Scientist: An arginine on a strand of the toxin MazF, our target, brings its positive charge to a site built largely from loops.

The target sequence is: MTRLALRRGTVVTVASPGAYSGRPRPALVVQADRWLQAHPSVTLCPLTSTLIDAPLVRIPVAPTPHNGLRKPSQLMVDKLFTVPIQAVGELVGQLELQPLHELDLALRGWLELH

The starting design, a helical minibinder of 74 residues, is: SVEEAILGFYVDYFRRLVDRARREGEDRRAVYEDFALSVLDDAVFDLGIATSLGPAELRAFGRRLARELEELIQ

Backbone model:
């Protein structure tokens, strides 16, 4: 995988330490584009198909061919994580602008930014 | 404990998925296995970020959860 393909809002697969199934998990690149060129790590927002009613920290994302998700999912705003760039597997799609905007608002709230 | 809380949450979530699938006429082994894999991966991820457990402990937790989930689809 080349780092030139990653942009903020790209949906990727990532190797999860200790994963039971060995399946890569989906995650969203939330790092600013200017930092994706050469920085050795990438900050991601995980996606899950375990849906809960917690609208301040969970952003619903419907599966589409564009975003590459196969099931109704949620972004987990409260569980951001950073991995080495080599842990990123495939680029599977791009998040649509509306859920990305909703994520941006939720991240500002989660991190106390204005 | 954090381990017990995560186990309980995901067992309960999986039970609700199975119950819903049965009500909707989707009572098929492959559907349950797909649910189970998703639940296992999420639960192990949650435990791994919430604790300092190493790979061996995380795998043991996954095996324990897998046994619980299998019992629910027997």
């Amino acid at each position: 995988m080349t780092r030139l393909a990653l942009r903020r809002g790209t949906v990727v697969t990532v190797a999860s330490p200790g994963a039971y199934s060995g399946r890569p998990r989906p995650a969203l690149v939330v790092q600013a584009d200017r930092w994706l060129q050469a920085h050795p790590s990438v900050t991601l927002c995980p996606l899950t198909s375990t849906l809960i009613d917690a609208p301040l920290v969970r952003i619903p994302v419907a599966p589409t061919p564009h975003n590459g998700l196969r099931k109704p999912s949620q972004l987990m705003v409260d569980k951001l994580f950073t991995v080495p760039i080599q842990a990123v597997g495939e680029l599977v799609g791009q998040l649509e602008l509306q859920p990305l905007h909703e994520l941006d608002l939720a991240l500002r709230g989660w991190l106390e930014l204005h | 404990s954090v381990e017990e809380a995560i186990l309980g949450f995901y067992v309960d979530y999986f039970r609700r998925l199975v119950d819903r699938a049965r009500r909707e006429g989707e009572d098929r082994r492959a559907v349950y296995e797909d649910f189970a894999l998703s639940v296992l991966d999420d639960a192990v991820f949650d435990l791994g970020i919430a604790t300092s457990l190493g790979p061996a402990e995380l795998r043991a937790f996954g095996r324990r959860l897998a046994r619980e989930l299998e019992e629910l689809i027997q």

How do they meet?

Colleague: The structures are computed rather than measured, as is every verdict on whether binding rises, falls or holds. The binder's second helix supplies most contacts, including one to that arginine, target Arg25. Its first helix rests against target Thr50, Leu51 and Ile52. Each trial makes a substitution in the working design, meaning the best binder so far.

Scientist: What does Ala56 to Glu do?

Colleague: Predicted binding stays about the same. Neither side chain keeps in contact with the target from this spot on the third helix, which probably explains the indifference. The working design retains alanine.

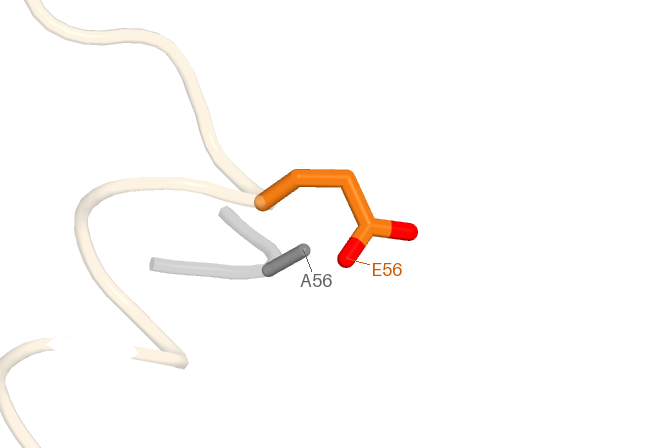
Binder Ala56 to Glu, with the old side chain gray and the new one orange; target residues, blue in other close-ups, are too distant to be drawn. Here and below, any dashes link polar atoms that lie close in one sampled model; the text counts only contacts that most of the models share.

Scientist: And Asp42 to Ser, on the second helix?

Colleague: That gives a far poorer predicted binder. Asp42 forms a salt bridge with target Arg25 and hydrogen bonds with target Thr48 and Thr50, whereas the serine variant cannot be placed reliably. A shorter, neutral side chain seems unable to sustain that network.

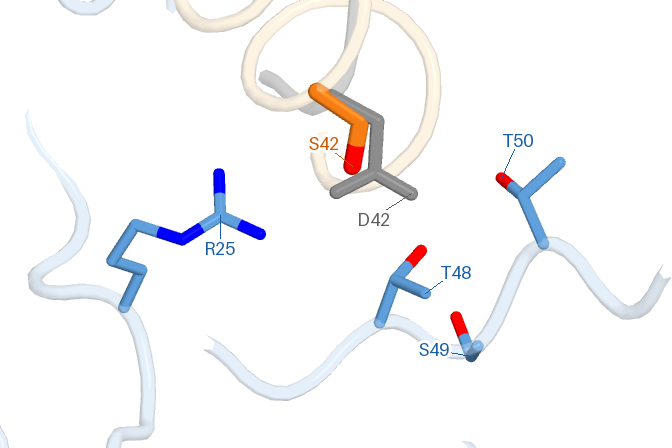
Binder Asp42 to Ser, overlaid on the earlier pose, with target Arg25, Thr48, Ser49 and Thr50.

Scientist: How does Gly62 to Val fare?

Colleague: It is inferior by the score. Gly62, on the third helix, only grazes target Tyr20, and with valine the binding arrangement becomes uncertain. Glycine's lack of a side chain may leave room for the tyrosine ring.

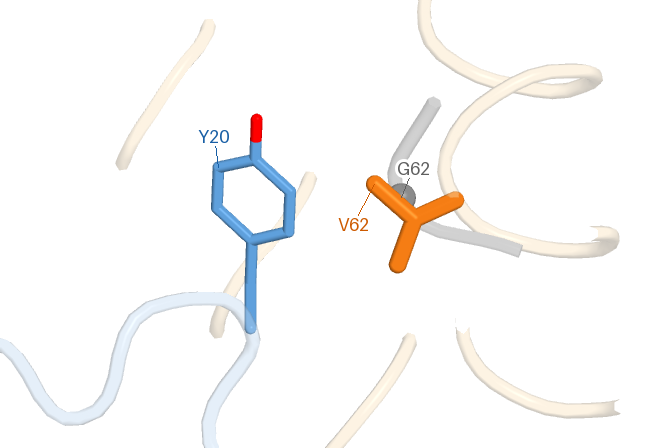
Binder Gly62 to Val, beside target Tyr20.

Scientist: What about Leu40 to Ile, on the second helix?

Colleague: It is predicted to boost binding and joins the working design. Both side chains lie against target Tyr20, but isoleucine branches nearer the backbone and may fit the ring better. Binder Leu37, Phe45 and Arg59 gain contacts with target Tyr20, Met76 and Gly18, respectively, although binder Asp34 and Asp41 lose their salt bridges to target Lys71 and Arg23.

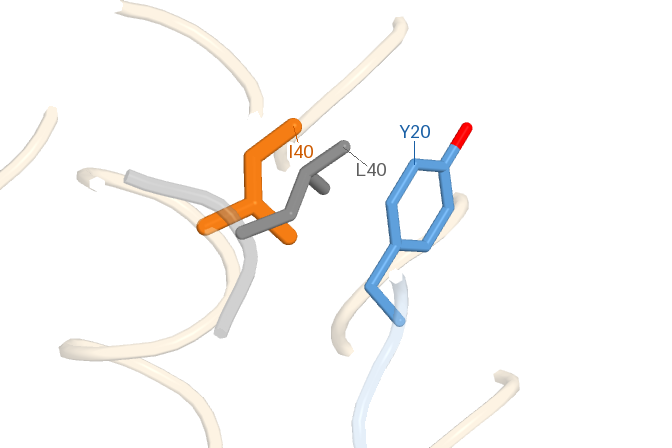
Binder Leu40 to Ile, beside target Tyr20.

Scientist: Further along that helix, what comes of Phe45 to Lys?

Colleague: Predicted binding diminishes sharply. The phenylalanine nestles among target Arg25, Pro46, Met76 and Phe81, while the lysine variant has no dependable placement. A positive charge probably suits neither the nonpolar patch nor the neighbouring arginine.

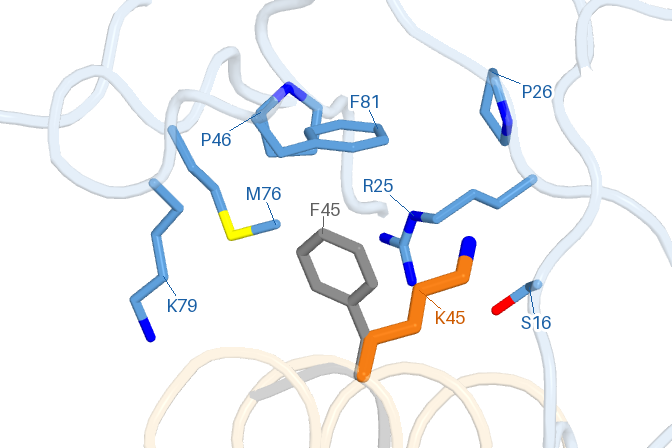
Binder Phe45 to Lys, overlaid on the earlier pose, with target residues including Arg25, Pro46, Met76 and Phe81.

Scientist: What happens with Gly62 to Phe?

Colleague: The variant is far inferior by the score. Glycine's glancing contact with target Tyr20 gives way to a complex that cannot be modelled with confidence. Phenylalanine is bulkier than valine, so crowding is a plausible explanation for both.

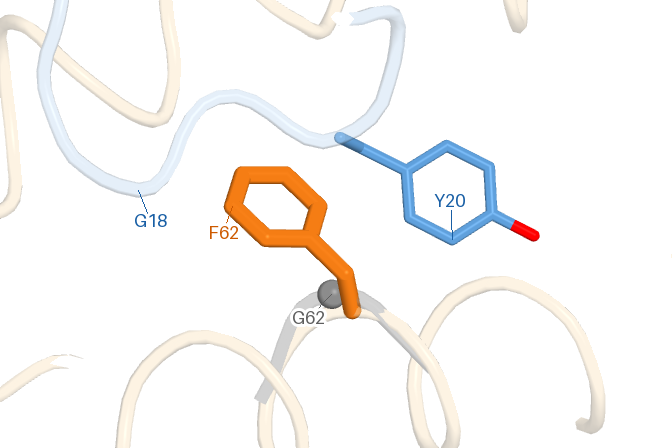
Binder Gly62 to Phe, overlaid on the earlier pose, with target Gly18 and Tyr20.

Scientist: How about Ile40 to Ala?

Colleague: It makes a poorer predicted binder. Alanine still touches target Tyr20, but presumably offers the ring too little nonpolar surface. Binder Phe45 also loses target Met76, though binder Asp34 regains its salt bridge with target Lys71.

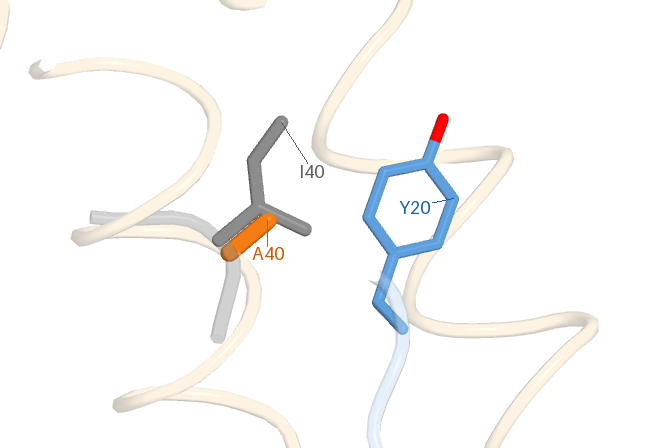
Binder Ile40 to Ala, beside target Tyr20.

Scientist: And Ile40 to Ser?

Colleague: This too is predicted to diminish binding. Serine keeps contact with target Tyr20, and binder Val44 gains target Gly18. However, binder Tyr10, Ser38 and Asp41 lose interactions with target Thr50, Lys71 and Ser21, respectively. A small polar group seems a poor partner for the ring, and isoleucine stays.

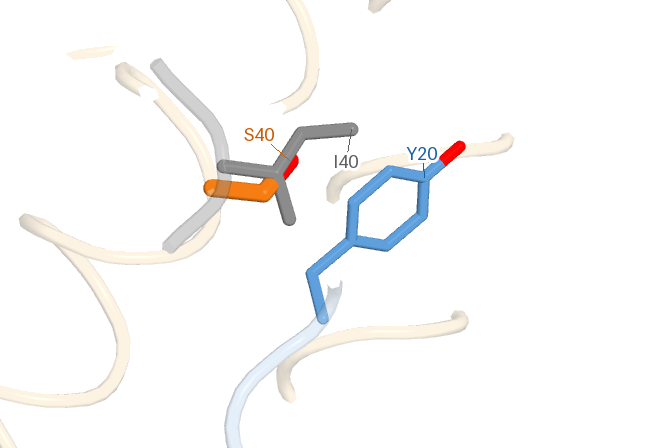
Binder Ile40 to Ser, beside target Tyr20.

Scientist: What does the trial of Phe45 to Met show?

Colleague: It yields a better predicted binder, so Met45 is carried forward with Ile40. Of phenylalanine's partners, methionine keeps only target Met76. Elsewhere, binder Phe35 and Leu37 settle against target Lys71 and Arg23, while binder Ser38, Arg59 and Ala66 lose contacts. A flexible nonpolar chain may let the helix seat more comfortably, but the contacts alone do not explain the gain.

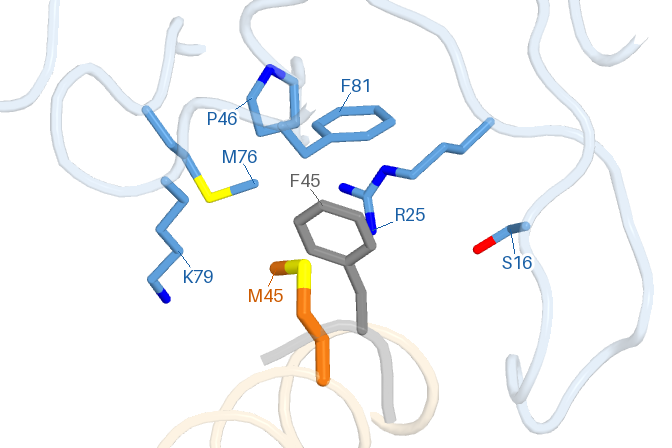
Binder Phe45 to Met, with target residues including Arg25, Met76, Lys79 and Phe81.

Scientist: A turn back along the helix, what about Asp41 to His?

Colleague: By the score, it is far inferior. Asp41 hydrogen bonds to the backbone of target Tyr20 and Ser21, and to that serine's side chain. With histidine, no convincing bound arrangement emerges. Its ring probably cannot fit this loop as a compact carboxylate does.

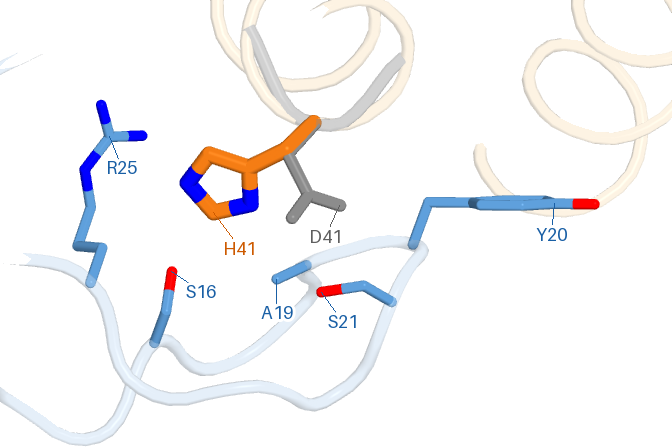
Binder Asp41 to His, overlaid on the earlier pose, with target residues including Tyr20, Ser21 and Arg25.

Scientist: How does Asp41 to Asn compare with the working design?

Colleague: It is a poorer predicted binder. Asparagine keeps the bond to the backbone of target Tyr20 and leans on target Arg25, but loses the bonds to target Ser21. Binder Ser38 gains hydrogen bonds, while binder Phe9, Tyr10 and Phe35 lose their packing. Since asparagine is close to aspartate in size, the charge or the pattern of hydrogen bond acceptors likely matters.

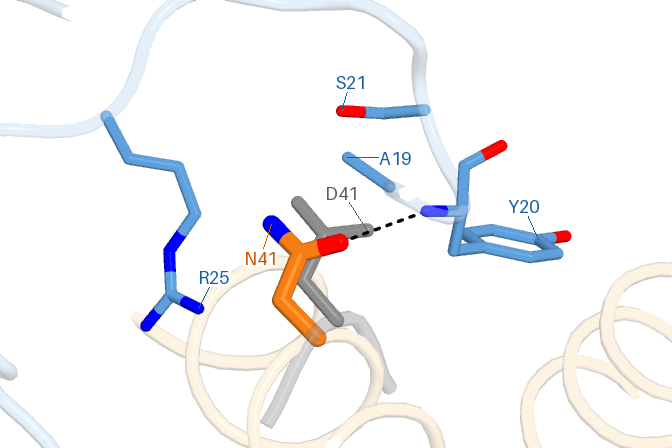
Binder Asp41 to Asn, with target Ala19, Tyr20, Ser21 and Arg25.

Scientist: And Asp41 to Gly?

Colleague: That is predicted to diminish binding greatly. The hydrogen bonds to the loop vanish, leaving a faint brush with target Arg25, and binder Phe9, Phe35 and Leu37 lose contacts too. This suggests that Asp41 helps position the wider interface.

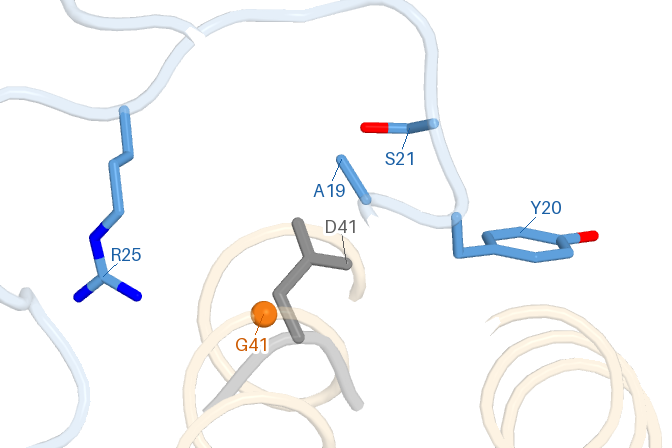
Binder Asp41 to Gly, with target Ala19, Tyr20, Ser21 and Arg25.

Scientist: What does Asp42 to Ser do now that Ile40 and Met45 are present?

Colleague: Again it makes a far poorer predicted binder. Serine holds a hydrogen bond to target Thr48, but lacks aspartate's links to target Arg25 and Thr50. New salt bridges from binder Asp34 to target Arg23 and Lys71 apparently cannot compensate.

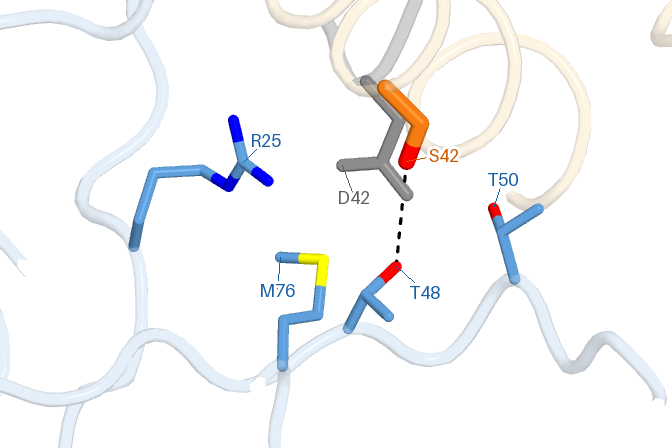
Binder Asp42 to Ser, with target Arg25, Thr48, Thr50 and Met76.

Scientist: What about Ser38 to Asp, on the same helix?

Colleague: It is far superior by the score, and Asp38 enters the working design. Serine only skims target Arg23, Ser49 and Thr50. Aspartate forms salt bridges with target Arg23 and Arg25, and hydrogen bonds with the backbone and side chain of target Ser49. The gain probably comes from placing a negative charge between the arginines. Binder Asp41 also recovers its salt bridge to target Arg23, although some packing is lost, including binder Met45 against target Met76.

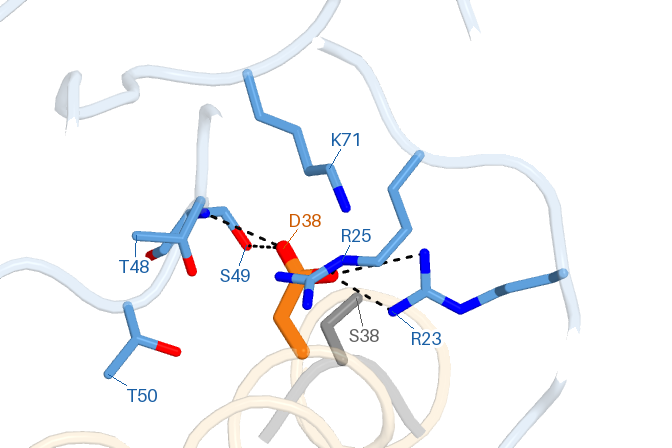
Binder Ser38 to Asp, with target residues including Arg23, Arg25, Ser49 and Lys71.

Scientist: How does Asp42 to Leu turn out?

Colleague: Predicted binding diminishes steeply. Leucine rests against target Thr50, Met76 and Lys79, but cannot supply aspartate's salt bridge or hydrogen bonds. Filling this polar spot with hydrocarbon seems no substitute for matching its chemistry.

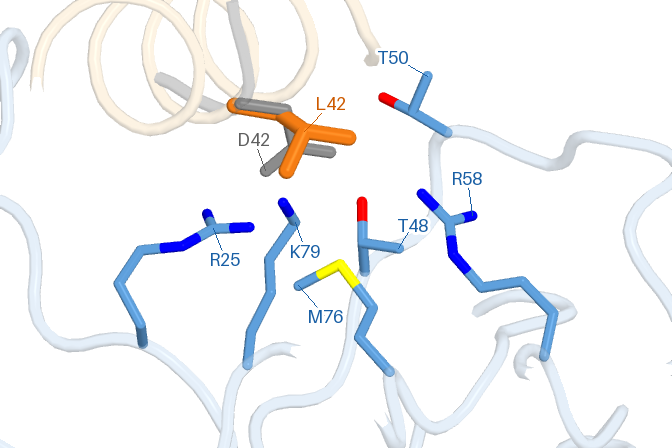
Binder Asp42 to Leu, with target residues including Arg25, Thr50, Met76 and Lys79.

Scientist: And Asp42 to Gly?

Colleague: The result is a much poorer predicted binder. Glycine makes no lasting contact in aspartate's place, and binder Asp38 loses target Arg25 and the backbone of target Ser49 while pairing with target Lys71. Asp42 may therefore also help keep its neighbour aligned.

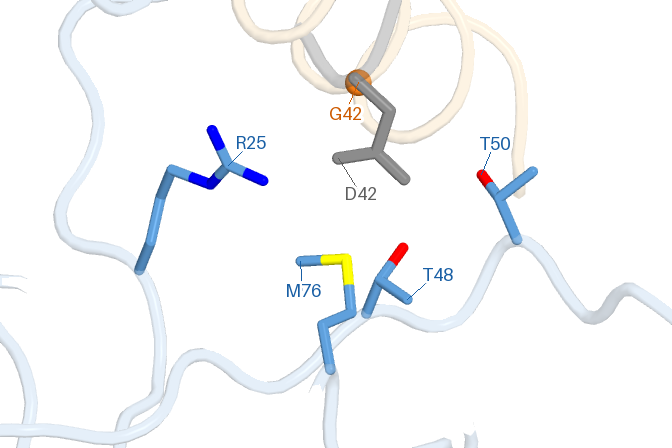
Binder Asp42 to Gly, with target Arg25, Thr48, Thr50 and Met76.

Scientist: What follows from Leu37 to Phe, also on the second helix?

Colleague: It is predicted to diminish binding severely. Both residues lie against target Ser21 and Arg23, so their own contacts do not explain it. However, binder Asp38 loses its links to target Arg25 and the backbone of target Ser49, and binder Tyr13 loses its packing with target Leu51. The larger ring may nudge the binder out of position.

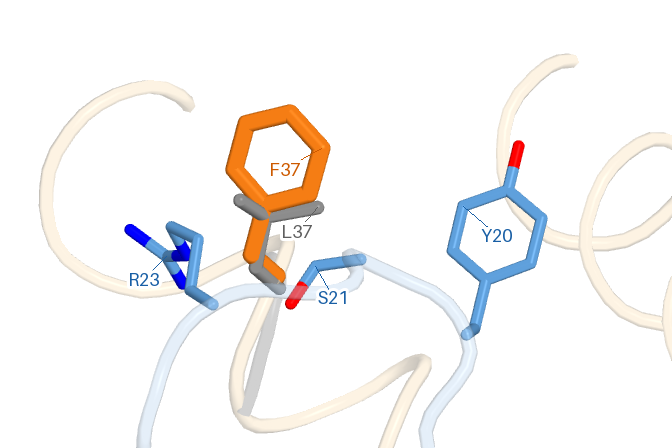
Binder Leu37 to Phe, with target Tyr20, Ser21 and Arg23.

Scientist: How does Phe35 to Pro fare?

Colleague: It is inferior by the score. Phenylalanine lies against target Ser49 and Lys71, whereas proline makes no sustained contact. Proline also lacks the backbone hydrogen that helices rely on, so it may distort the second helix. That would fit the loss of the hydrogen bond between the backbone of binder Asp34 and target Lys71.

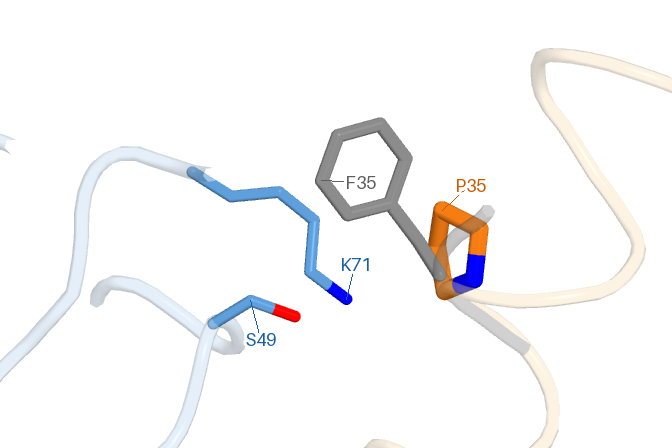
Binder Phe35 to Pro, with target Ser49 and Lys71.

Scientist: Which design is best overall?

Colleague: The one combining Leu40 to Ile, Phe45 to Met and Ser38 to Asp. It is a far better predicted binder than the start, and its interface is modelled with confidence.

Its sequence is: SVEEAILGFYVDYFRRLVDRARREGEDRRAVYEDFALDVIDDAVMDLGIATSLGPAELRAFGRRLARELEELIQ

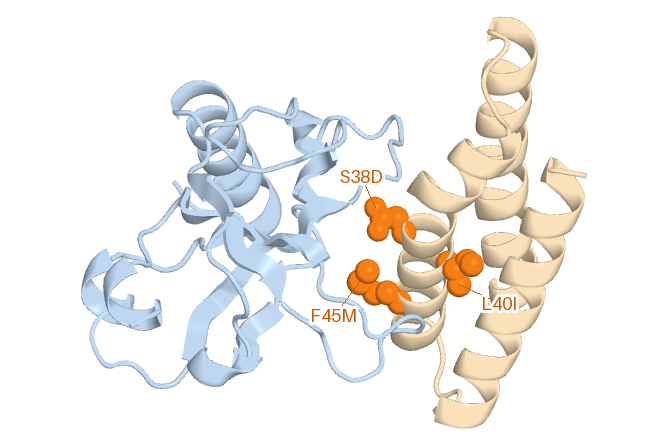
The whole final complex, with the target pale blue, the binder pale orange and the side chains that differ from the start as orange spheres.

Scientist: So what does this target want from a binder?

Colleague: The predictions favor aspartates along one face of the binder's second helix. Asp38 pairs with target Arg23 and Arg25, Asp41 holds the target loop at Tyr20 and Ser21, and Asp42 joins target Arg25, Thr48 and Thr50.

Around these, they favor nonpolar binder residues of particular shapes: Ile40 against target Tyr20, Leu37 against target Ser21 and Arg23, Phe35 against target Ser49 and Lys71, and a flexible Met45, which ends up against target Lys79. Binder Asp46 and Ile49 also meet that lysine, and binder Phe9, Tyr10 and Tyr13 cover target Thr50 to Ile52, though no trial tests those positions.

The predictions argue against replacing the binder's aspartates at 41 and 42, shrinking position 40, adding bulk at 37 or 62, putting a positive charge at 45, or placing proline at 35.